The target was ribosome-binding factor A from an unclassified Candidatus Omnitrophota bacterium.

Target sequence: MATDKRCLRVAEFIRQEAAQVLQRLDNPDNQFFTITRVKVKKDLKSAIIYFSVLGGEEEKNETLSYLEEVSSYLRREIGKGMHIRYIPELYFRFDPSIEGSARIAELLKMAKK

Starting nanobody (each chain is numbered sequentially): QVQLQESGGGLVQAGGSLTLSCAVSGLTGRNIIMGWFRQAPGKEREFVAAIRLVSDKTYYTDSVKGRFTISRDNAKNTVFLQMNSLKPEDTAVYYCAAIFTIRKSYVYKAEEYQYWGQGTQVTVSS

In silico complex, binder last:
């Protein structure tokens, strides 16, 4: 079982790498979502990636379906930067937090141009 | 500029097989979906199959499931539609098309696709 500090370091690495990989995938239909936080279990076998999205239930469901669809690709790309034997399985959950809402507003400002 | 060019159409007897190809140029998107649509005389263009290139996730209309297979060549910018057990009702002009989207619902909608090929005729005789 990994320490709390190691779990937090792996989680932050996954959050940063997932955001970068998803940004490189280019999203021209203006469906905006962002990765808000990641939790990694102490055995380092699974990670929950939280996301927020601009819109209602339809946008949430479309984004979740997309993330699940590309999860194997995402896991493979994240694993290129990790120096561990096993890359965690990726699971996705919507993040309704106020922090997630503020992050989405920031992305909208960046995407206006 | 994006260009899509279909090939491989022709005349075939019912029960036969054909492979359609779509040569792709000028398309550098990473989150692209390549689709096949068809249009029979006097009918609207209808969805047949699609593939998301980054994940290889495939989509099919119900009437072609089990008979048609969409695939791609990793070494070439080419998408294929393998059509088996062809029926006269498969007769149509087949179009290759492309769209950038994360929305699954857009995959099925011809009006959402940005790029289109010129079409290739498939004729299935009884």
């Amino acid at each position: 079982m990994a320490t709390d500090k190691r779990c937090l370091r792996v989680a932050e690495f996954i959050r940063q790498e997932a955001a970068q990989v998803l940004q490189r995938l280019d999203n021209p239909d203006n469906q905006f979502f962002t990765i808000t936080r990641v939790k990694v279990k102490k055995d380092l076998k699974s990670a929950i990636i939280y996301f927020s999205v601009l819109g209602g239930e339809e946008e949430k469901n479309e984004t979740l379906s997309y993330l699940e669809e590309v999860s194997s690709y995402l896991r493979r790309e994240i694993g290129k930067g990790m120096h561990i034997r096993y890359i965690p399985e990726l699971y996705f959950r919507f993040d309704p937090s106020i922090e997630g809402s503020a992050r989405i507003a920031e992305l909208l400002k960046m995407a206006k141009k | 500029q994006v260009q899509l060019q279909e090939s491989g159409g022709g005349l075939v007897q019912a029960g036969g097989s054909l492979t359609l190809s779509c040569a792709v140029s000028g398309l550098t998107g990473r989150n692209i979906i390549m689709g096949w649509f068809r249009q029979a005389p006097g009918k609207e263009r209808e969805f047949v199959a699609a593939i998301r290139l980054v994940s290889d996730k495939t989509y099919y209309t119900d009437s072609v499931k089990g008979r048609f297979t969409i695939s791609r060549d990793n070494a070439k910018n080419t998408v294929f539609l393998q059509m088996n057990s062809l029926k006269p009702e498969d007769t149509a002009v087949y179009y290759c098309a492309a769209i950038f989207t994360i929305r699954k619902s857009y995959v099925y909608k011809a009006e959402e696709y940005q790029y289109w090929g010129q079409g290739t005729q498939v004729t299935v005789s009884s």

All structures and outcomes here were computed rather than measured, and real binding may differ.

## Mutant 1

The binder's CDR3 received two mutations, Phe100 to Asn and Arg103 to Tyr. Phe100 had rested on target Pro28, while Arg103 had formed a salt bridge with target Glu59 and lain against Glu62. The mutant ranked far worse than the starting design, which remained the template for further mutation. No reliable complex was predicted. Removing a positive charge beside two glutamates was a plausible cause, though the mutations were not tested separately.

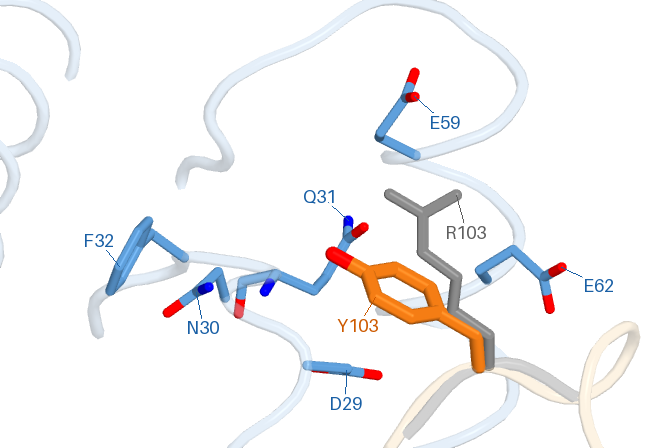
Arg103 to Tyr, overlaid on the starting pose near target Glu59 and Glu62, with the old side chain gray, the new one orange and target residues blue. Throughout, dashed lines are the polar contacts of just the one model drawn; a bond that most other predictions lack is treated as absent in the text.

## Mutant 2

Arg30 to Gly in CDR1 was paired with Lys57 to Gly in CDR2. The arginine had only grazed target Leu25, and the lysine had packed against target Glu69. Predicted affinity rose, and this mutant became the template. Both glycines made only marginal contact, but binder Asn31 gained a hydrogen bond to the backbone of target Asp26. The added flexibility may have let the loops settle more favorably.

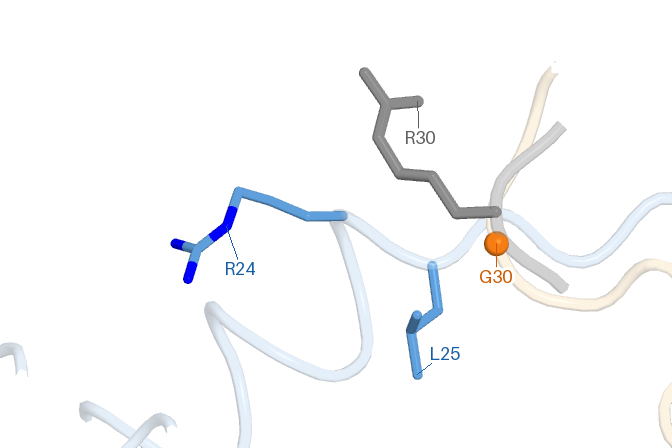
Arg30 to Gly beside target Arg24 and Leu25.

## Mutant 3

This mutant combined Ser55 to Thr, Phe100 to Asn, Ile102 to Thr and Lys104 to Pro. On the target, Ser55 had hydrogen-bonded to Glu69 and touched Val70, Phe100 had covered Pro28, and Ile102 had packed against Asn27, Phe33 and Tyr66. The backbone of Lys104 had bonded to target Glu62.

The ranking was essentially unchanged, and the template was kept. Asn100 and Thr102 added side-chain hydrogen bonds to target Asp26 and Asp29, respectively, and Pro104 lay against target Glu62, Ser65 and Tyr66. However, Thr55 lost the bond to Glu69 and Thr102 the contact with Phe33, so gains and losses may have cancelled.

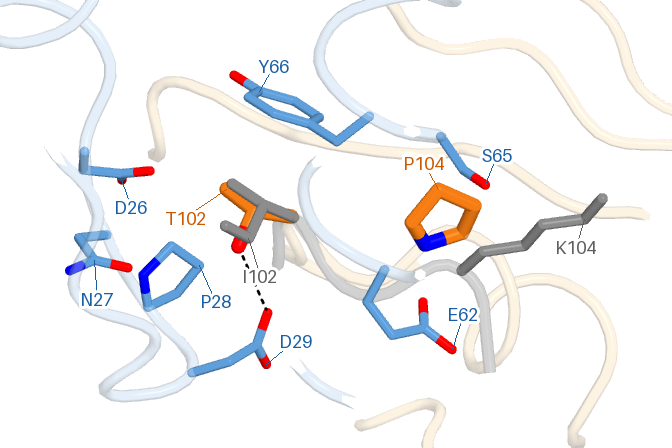
Ile102 to Thr and Lys104 to Pro among target Asp29, Glu62, Ser65 and Tyr66.

## Mutant 4

Arg103 to Tyr was joined by Lys104 to Pro. In the template, Arg103 lay against target Asp29 and Glu62, and Lys104 made its backbone bond to Glu62. The pair ranked worse. Each new residue packed only on Glu62, and binder Ile102 lost its backbone bond to target Asp29. Removing both positive charges may have suited this acidic patch poorly.

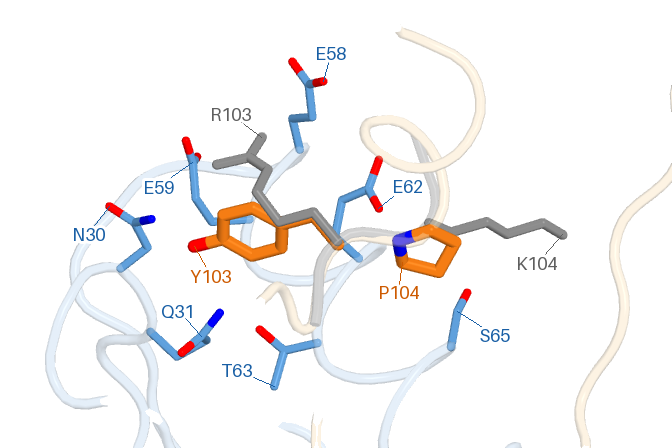
Arg103 to Tyr and Lys104 to Pro near target Glu58, Glu59 and Glu62.

## Mutant 5

Further along CDR3 came Ser105 to His and Tyr106 to Thr. The serine had hydrogen-bonded to target Glu62 through both backbone and side chain, whereas the tyrosine had merely brushed target Asp29. Predicted affinity fell. His105 scarcely reached Glu62, and Thr106 made no lasting contact. A small hydroxyl side chain probably fitted the carboxylate better than a bulky ring.

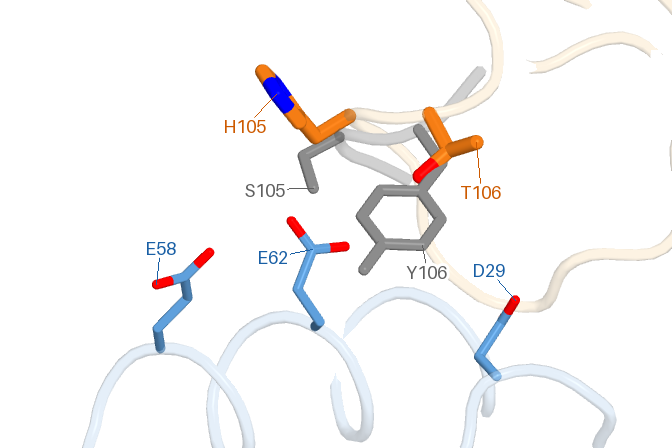
Ser105 to His and Tyr106 to Thr, with target Asp29, Glu58 and Glu62.

## Mutant 6

Gly29 to Ser in CDR1 accompanied Arg103 to Tyr. The glycine had lightly touched target Asp26, and the arginine had contacted target Asp29 and Glu62. The result ranked far worse, with no dependable binding pose. Tyr103 was again a suspect, although restricting the backbone at binder position 29 could also have contributed.

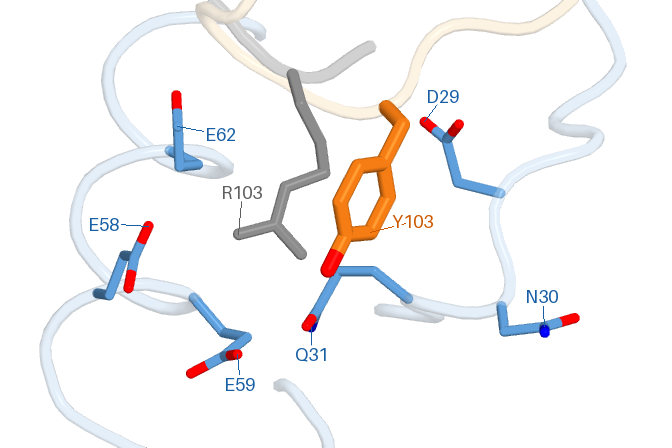
Arg103 to Tyr, superimposed on the template's pose near target Asp29 and Glu62.

## Mutant 7

The mutations were Gly30 to Lys, Gly57 to Arg, Phe100 to Ser and Ala110 to Pro. The glycines had skimmed target Leu25 and Glu69, respectively, Phe100 had packed on target Pro28, and Ala110 had made no stable contact. Predicted affinity fell sharply. The binder could not be placed with confidence, and with changes in all three CDRs, no single cause could be identified.

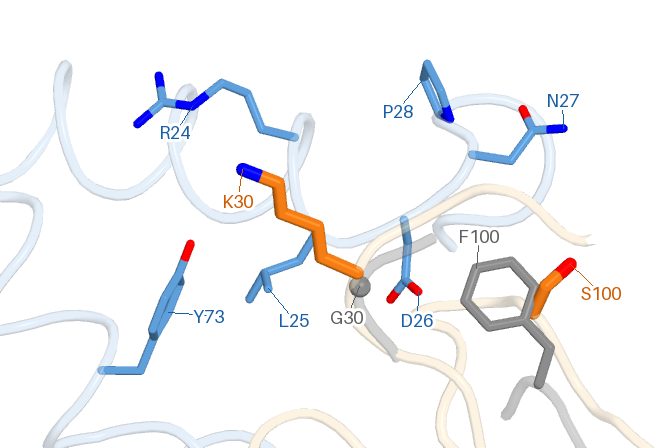
Phe100 to Ser and Gly30 to Lys beside target Leu25, Asp26 and Pro28.

## Mutant 8

Phe100 to Asn and Arg103 to Tyr were repeated on the current template, where the old residues touched target Pro28 and the Asp29–Glu62 pair, respectively. Once more the mutant ranked far worse and lacked a reliable pose. Because mutant 3 had tolerated Asn100, the loss of arginine seemed the likelier cause.

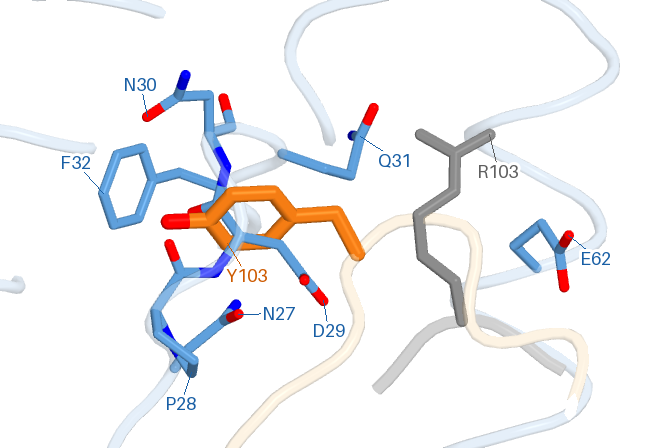
Arg103 to Tyr, overlaid on the template's pose beside target Asp29, Gln31 and Glu62.

## Mutant 9

Phe100 to Ile changed the residue over target Pro28, while Arg103 to Tyr changed the one against target Asp29 and Glu62. A steep fall in predicted affinity followed, again without a trustworthy complex. Keeping position 100 hydrophobic did not rescue the design, which further implicated Tyr103.

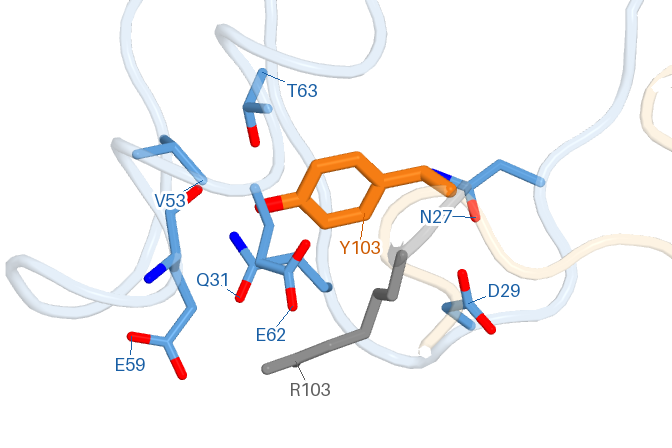
Arg103 to Tyr, placed on the template's pose near target Asp29, Glu59 and Glu62.

## Mutant 10

Gly29 to Arg was combined with Ser55 to Pro. Gly29 had sat at the fringe of target Asp26, and Ser55 had bonded to target Glu69 and packed on Val70. This mutant ranked far below the template and had no well-defined pose. Proline cannot donate a hydrogen bond and may have distorted CDR2, while arginine may have crowded CDR1.

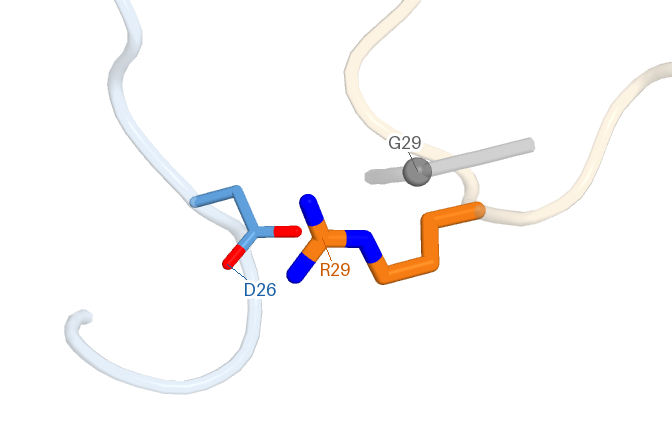
Gly29 to Arg, superimposed on the template's pose next to target Asp26.

## Mutant 11

Asn31 to Asp, Arg52 to Ser, Ser55 to Leu and Lys104 to Phe were made together. Asn31 had hydrogen-bonded to target Leu25, Asp26 and Tyr66. Arg52 had formed a salt bridge with target Glu69, Ser55 a hydrogen bond to the same residue, and Lys104 a backbone bond to target Glu62.

Predicted affinity dropped steeply, and no convincing complex emerged. The mutations removed partners of Glu69 and made the binder more negative against an acidic surface, either of which could have been costly.

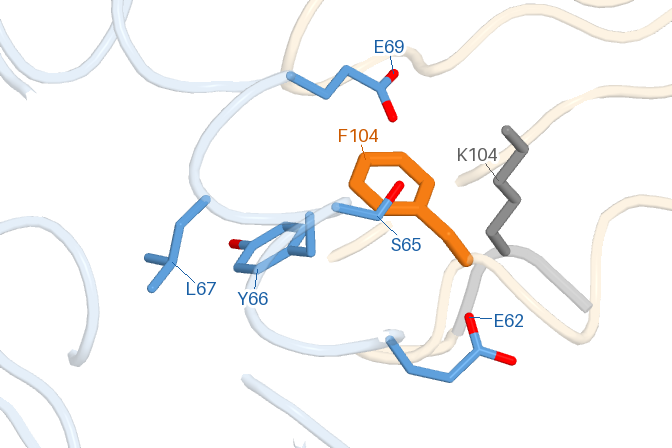
Lys104 to Phe, overlaid on the template's pose near target Glu62, Ser65 and Tyr66.

## Mutant 12

Ser55 to Tyr and Ile102 to Phe introduced aromatic rings. The serine had bonded to target Glu69, and the isoleucine had packed on target Asn27, Phe33 and Tyr66, with its backbone bonded to Asp29. The mutant ranked far worse. Tyr55 reached target Tyr73 and Phe102 still touched Phe33 and Tyr66, but both hydrogen bonds disappeared and the binder shifted. The rings were probably too large for the original fit.

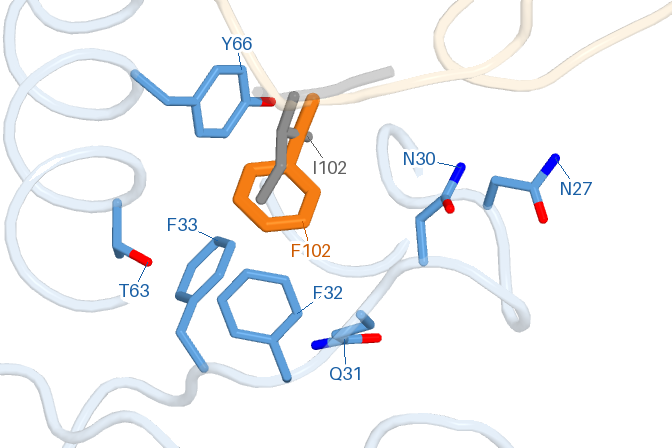
Ile102 to Phe among target Asn30, Phe33 and Tyr66.

## Mutant 13

CDR2 received Ser55 to Gly, Gly57 to Ser and Tyr59 to Lys, and CDR3 received Thr101 to Val. Ser55 and Tyr59 had hydrogen-bonded to target Glu69, which Gly57 only grazed, and Thr101 had bonded to target Asp29. Predicted affinity fell far below the template's, and the pose was uncertain. Losing the hydroxyl groups that served these carboxylates was a likely reason.

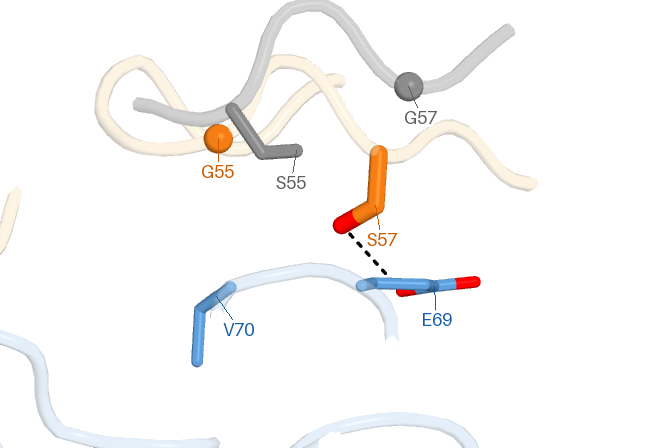
Ser55 to Gly and Gly57 to Ser near target Glu69 and Val70.

## Mutant 14

Gly29 to Ile was tested with Ile102 to Val. Gly29 had brushed target Asp26, while Ile102 had contacted target Asn27, Asp29, Phe33 and Tyr66. The ranking was far worse. Ile29 found no steady partner, and Val102 touched only target Asn30 and Tyr66, losing the backbone bond to Asp29. Valine may have underfilled its site, although the branched residue in CDR1 could share responsibility.

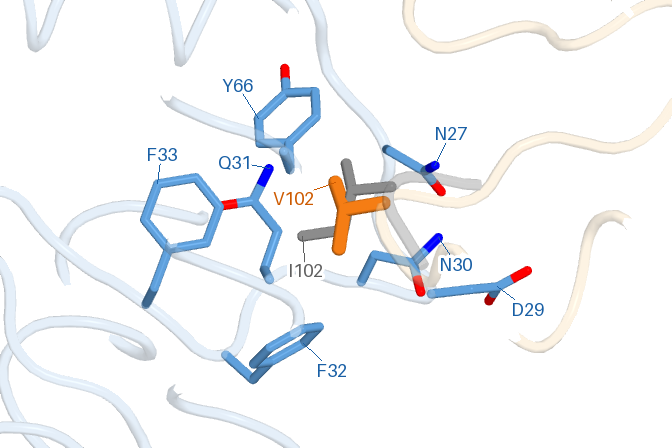
Ile102 to Val, with target Asn27, Asn30, Phe33 and Tyr66.

## Mutant 15

Arg103 to Phe was paired with Lys104 to Pro, replacing the arginine against target Asp29 and Glu62 and the lysine whose backbone bonded to Glu62. Predicted affinity fell. Phe103 packed on target Phe32 and Glu62, and Pro104 only on Glu62. As with tyrosine in mutant 4, aromatic packing apparently could not replace a positive side chain here.

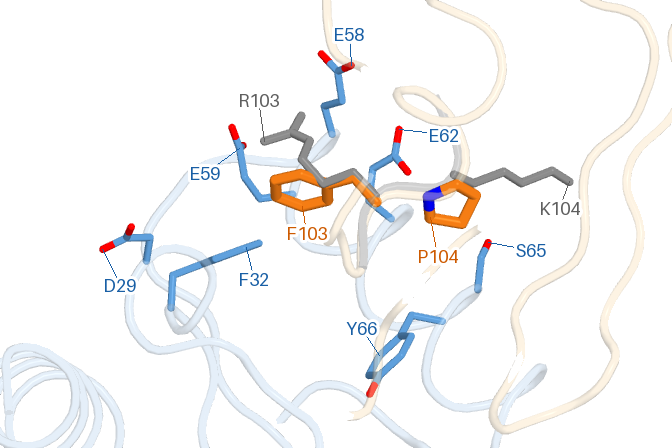
Arg103 to Phe and Lys104 to Pro near target Phe32 and Glu62.

## Mutant 16

This mutant carried Gly30 to Lys, Phe100 to Asn, Lys104 to Pro and Gln114 to Ser. Gly30 had grazed target Leu25, Phe100 had rested on target Pro28, and the Lys104 backbone had bonded to target Glu62. Gln114 had made no consistent contact. The combination ranked better and became the new template.

Lys30 packed on target Leu25 and Asp26, and hydrogen bonds converged on Asp26 from the Lys30 backbone, Asn100 and binder Asn31, which gave up its backbone pairing with Leu25. Asn100 still covered Pro28, Pro104 fitted against target Glu62, Ser65 and Tyr66, and Ser114 stayed out of contact. The network around Asp26 and a stiffer CDR3 could explain the gain, but no mutation was isolated.

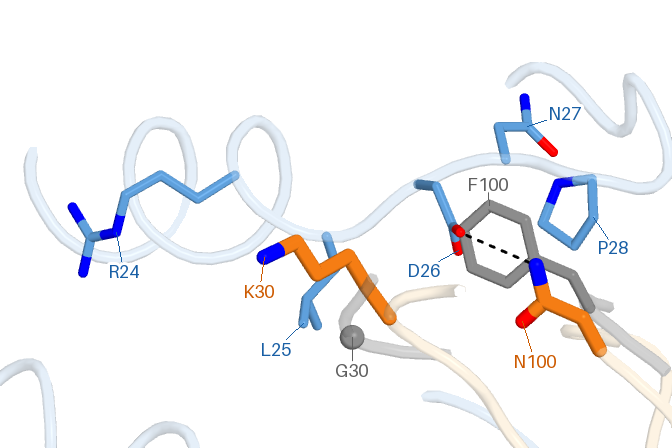
Phe100 to Asn and Gly30 to Lys around target Leu25, Asp26 and Pro28.

## Mutant 17

Arg52 to Tyr and Ile102 to Leu were applied to the new template. Arg52 had packed on target Tyr66 and formed a salt bridge with Glu69. Ile102 had packed on target Asp29, Gln31 and Tyr66, with a backbone bond to Asp29.

Predicted affinity fell sharply. In a shifted pose, Tyr52 merely packed on Glu69, Leu102 lay on target Leu25 and Tyr66, and binder Lys30 lost its contacts. Both the missing charge and the altered branching at position 102 probably mattered.

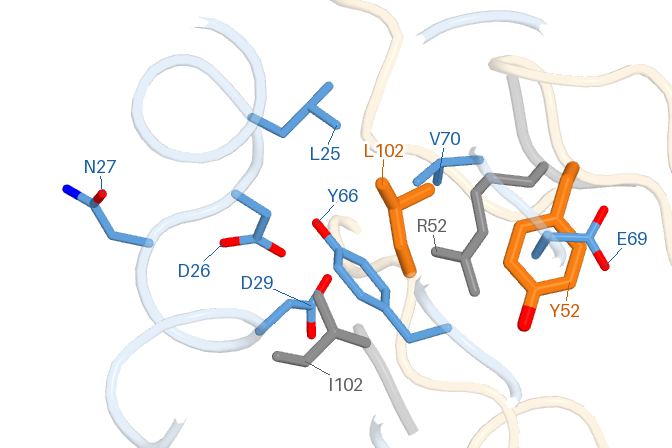
Ile102 to Leu and Arg52 to Tyr near target Leu25, Tyr66 and Glu69.

## Mutant 18

Thr101 to Glu accompanied Ile102 to Leu. Both old residues had hydrogen-bonded to target Asp29, and Ile102 had also packed on target Gln31 and Tyr66. The mutant ranked far worse. The binder moved, leaving Glu101 against target Asn27 and Leu102 without stable contact. Glutamate had replaced a hydrogen-bond donor with a charge likely to repel Asp29.

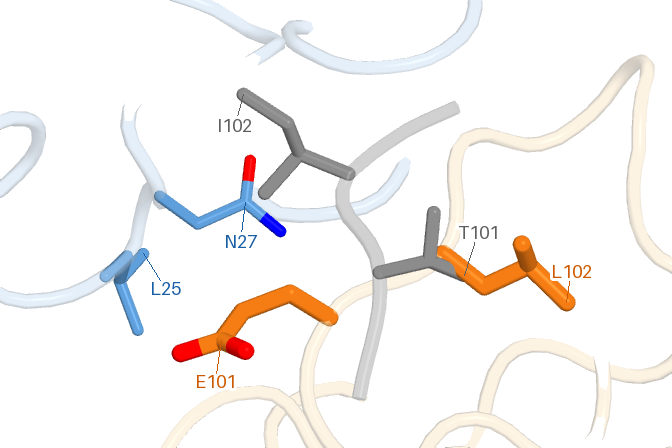
Ile102 to Leu and Thr101 to Glu near target Leu25 and Asn27, with the old binder overlaid on the new pose.

## Mutant 19

The mutations were Gly29 to Ala, Tyr59 to Phe, Thr101 to Lys and Pro104 to Glu. On the target, Gly29 had skimmed Asp26, Tyr59 had bonded to Glu69, Thr101 had bonded to Asp29, and Pro104 had packed on Glu62, Ser65 and Tyr66.

Predicted affinity fell heavily. The pose shifted, Ala29 made no lasting contact, and Phe59 and Glu104 hardly touched the target. Lys101 lay on target Asn30 rather than pairing with Asp29, suggesting that positive charge could not substitute for well-placed hydroxyl groups.

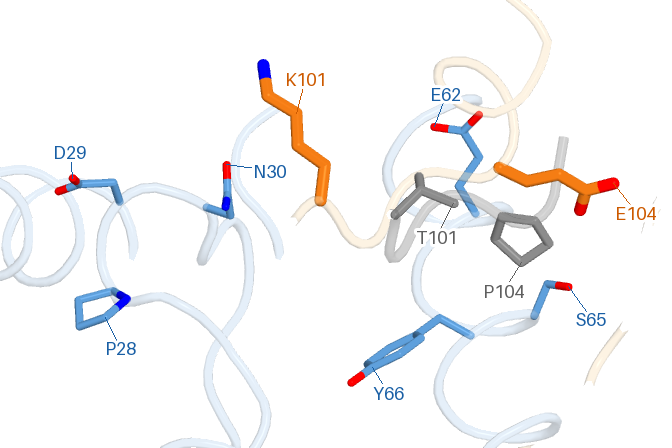
Pro104 to Glu and Thr101 to Lys, with target Asp29, Asn30, Glu62 and Ser65.

## The final design

Mutant 16 was the best overall and ranked far better than the start, with a confidently predicted interface. Its net mutations were Arg30 to Lys, Lys57 to Gly, Phe100 to Asn, Lys104 to Pro and Gln114 to Ser.

Final sequence: QVQLQESGGGLVQAGGSLTLSCAVSGLTGKNIIMGWFRQAPGKEREFVAAIRLVSDGTYYTDSVKGRFTISRDNAKNTVFLQMNSLKPEDTAVYYCAAINTIRPSYVYKAEEYSYWGQGTQVTVSS

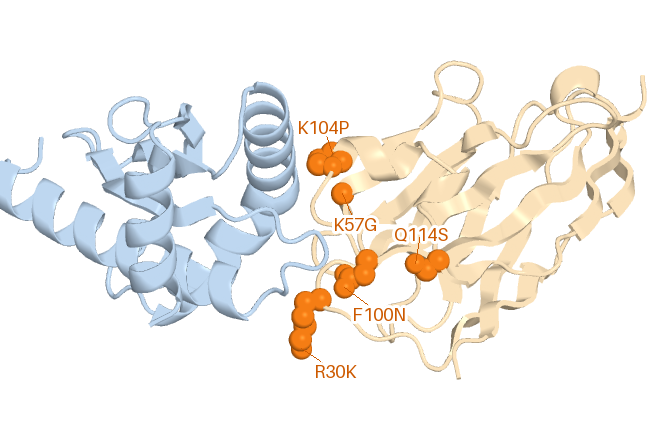
The final complex, with the target pale blue, the binder pale orange and side chains that differ from the start as orange spheres.

The predictions favored a binder that supplied hydrogen-bond donors and well-placed positive charges to an acidic loop and helix. On the loop, target Asp26 was held by binder Lys30, Asn31 and Asn100, and target Asp29 by the Thr101 hydroxyl and the backbones of Ile102 and Arg103. Arg103 also formed a salt bridge with target Glu58 in the final design. Along the helix, target Glu62 paired with binder Ser105, and target Glu69 with binder Arg52, Ser55 and Tyr59.

Nonpolar packing favored compact side chains: binder Ile102 and Pro104 against target Tyr66, and binder Val54 against target Tyr73. Although the mutations always came in groups, the predictions consistently argued against aromatic residues at binder position 103, Val, Leu or Phe at 102, and replacing Gly29. They also disfavored removing the partners of target Glu69 or Asp29, and adding negative charge opposite the target's carboxylates.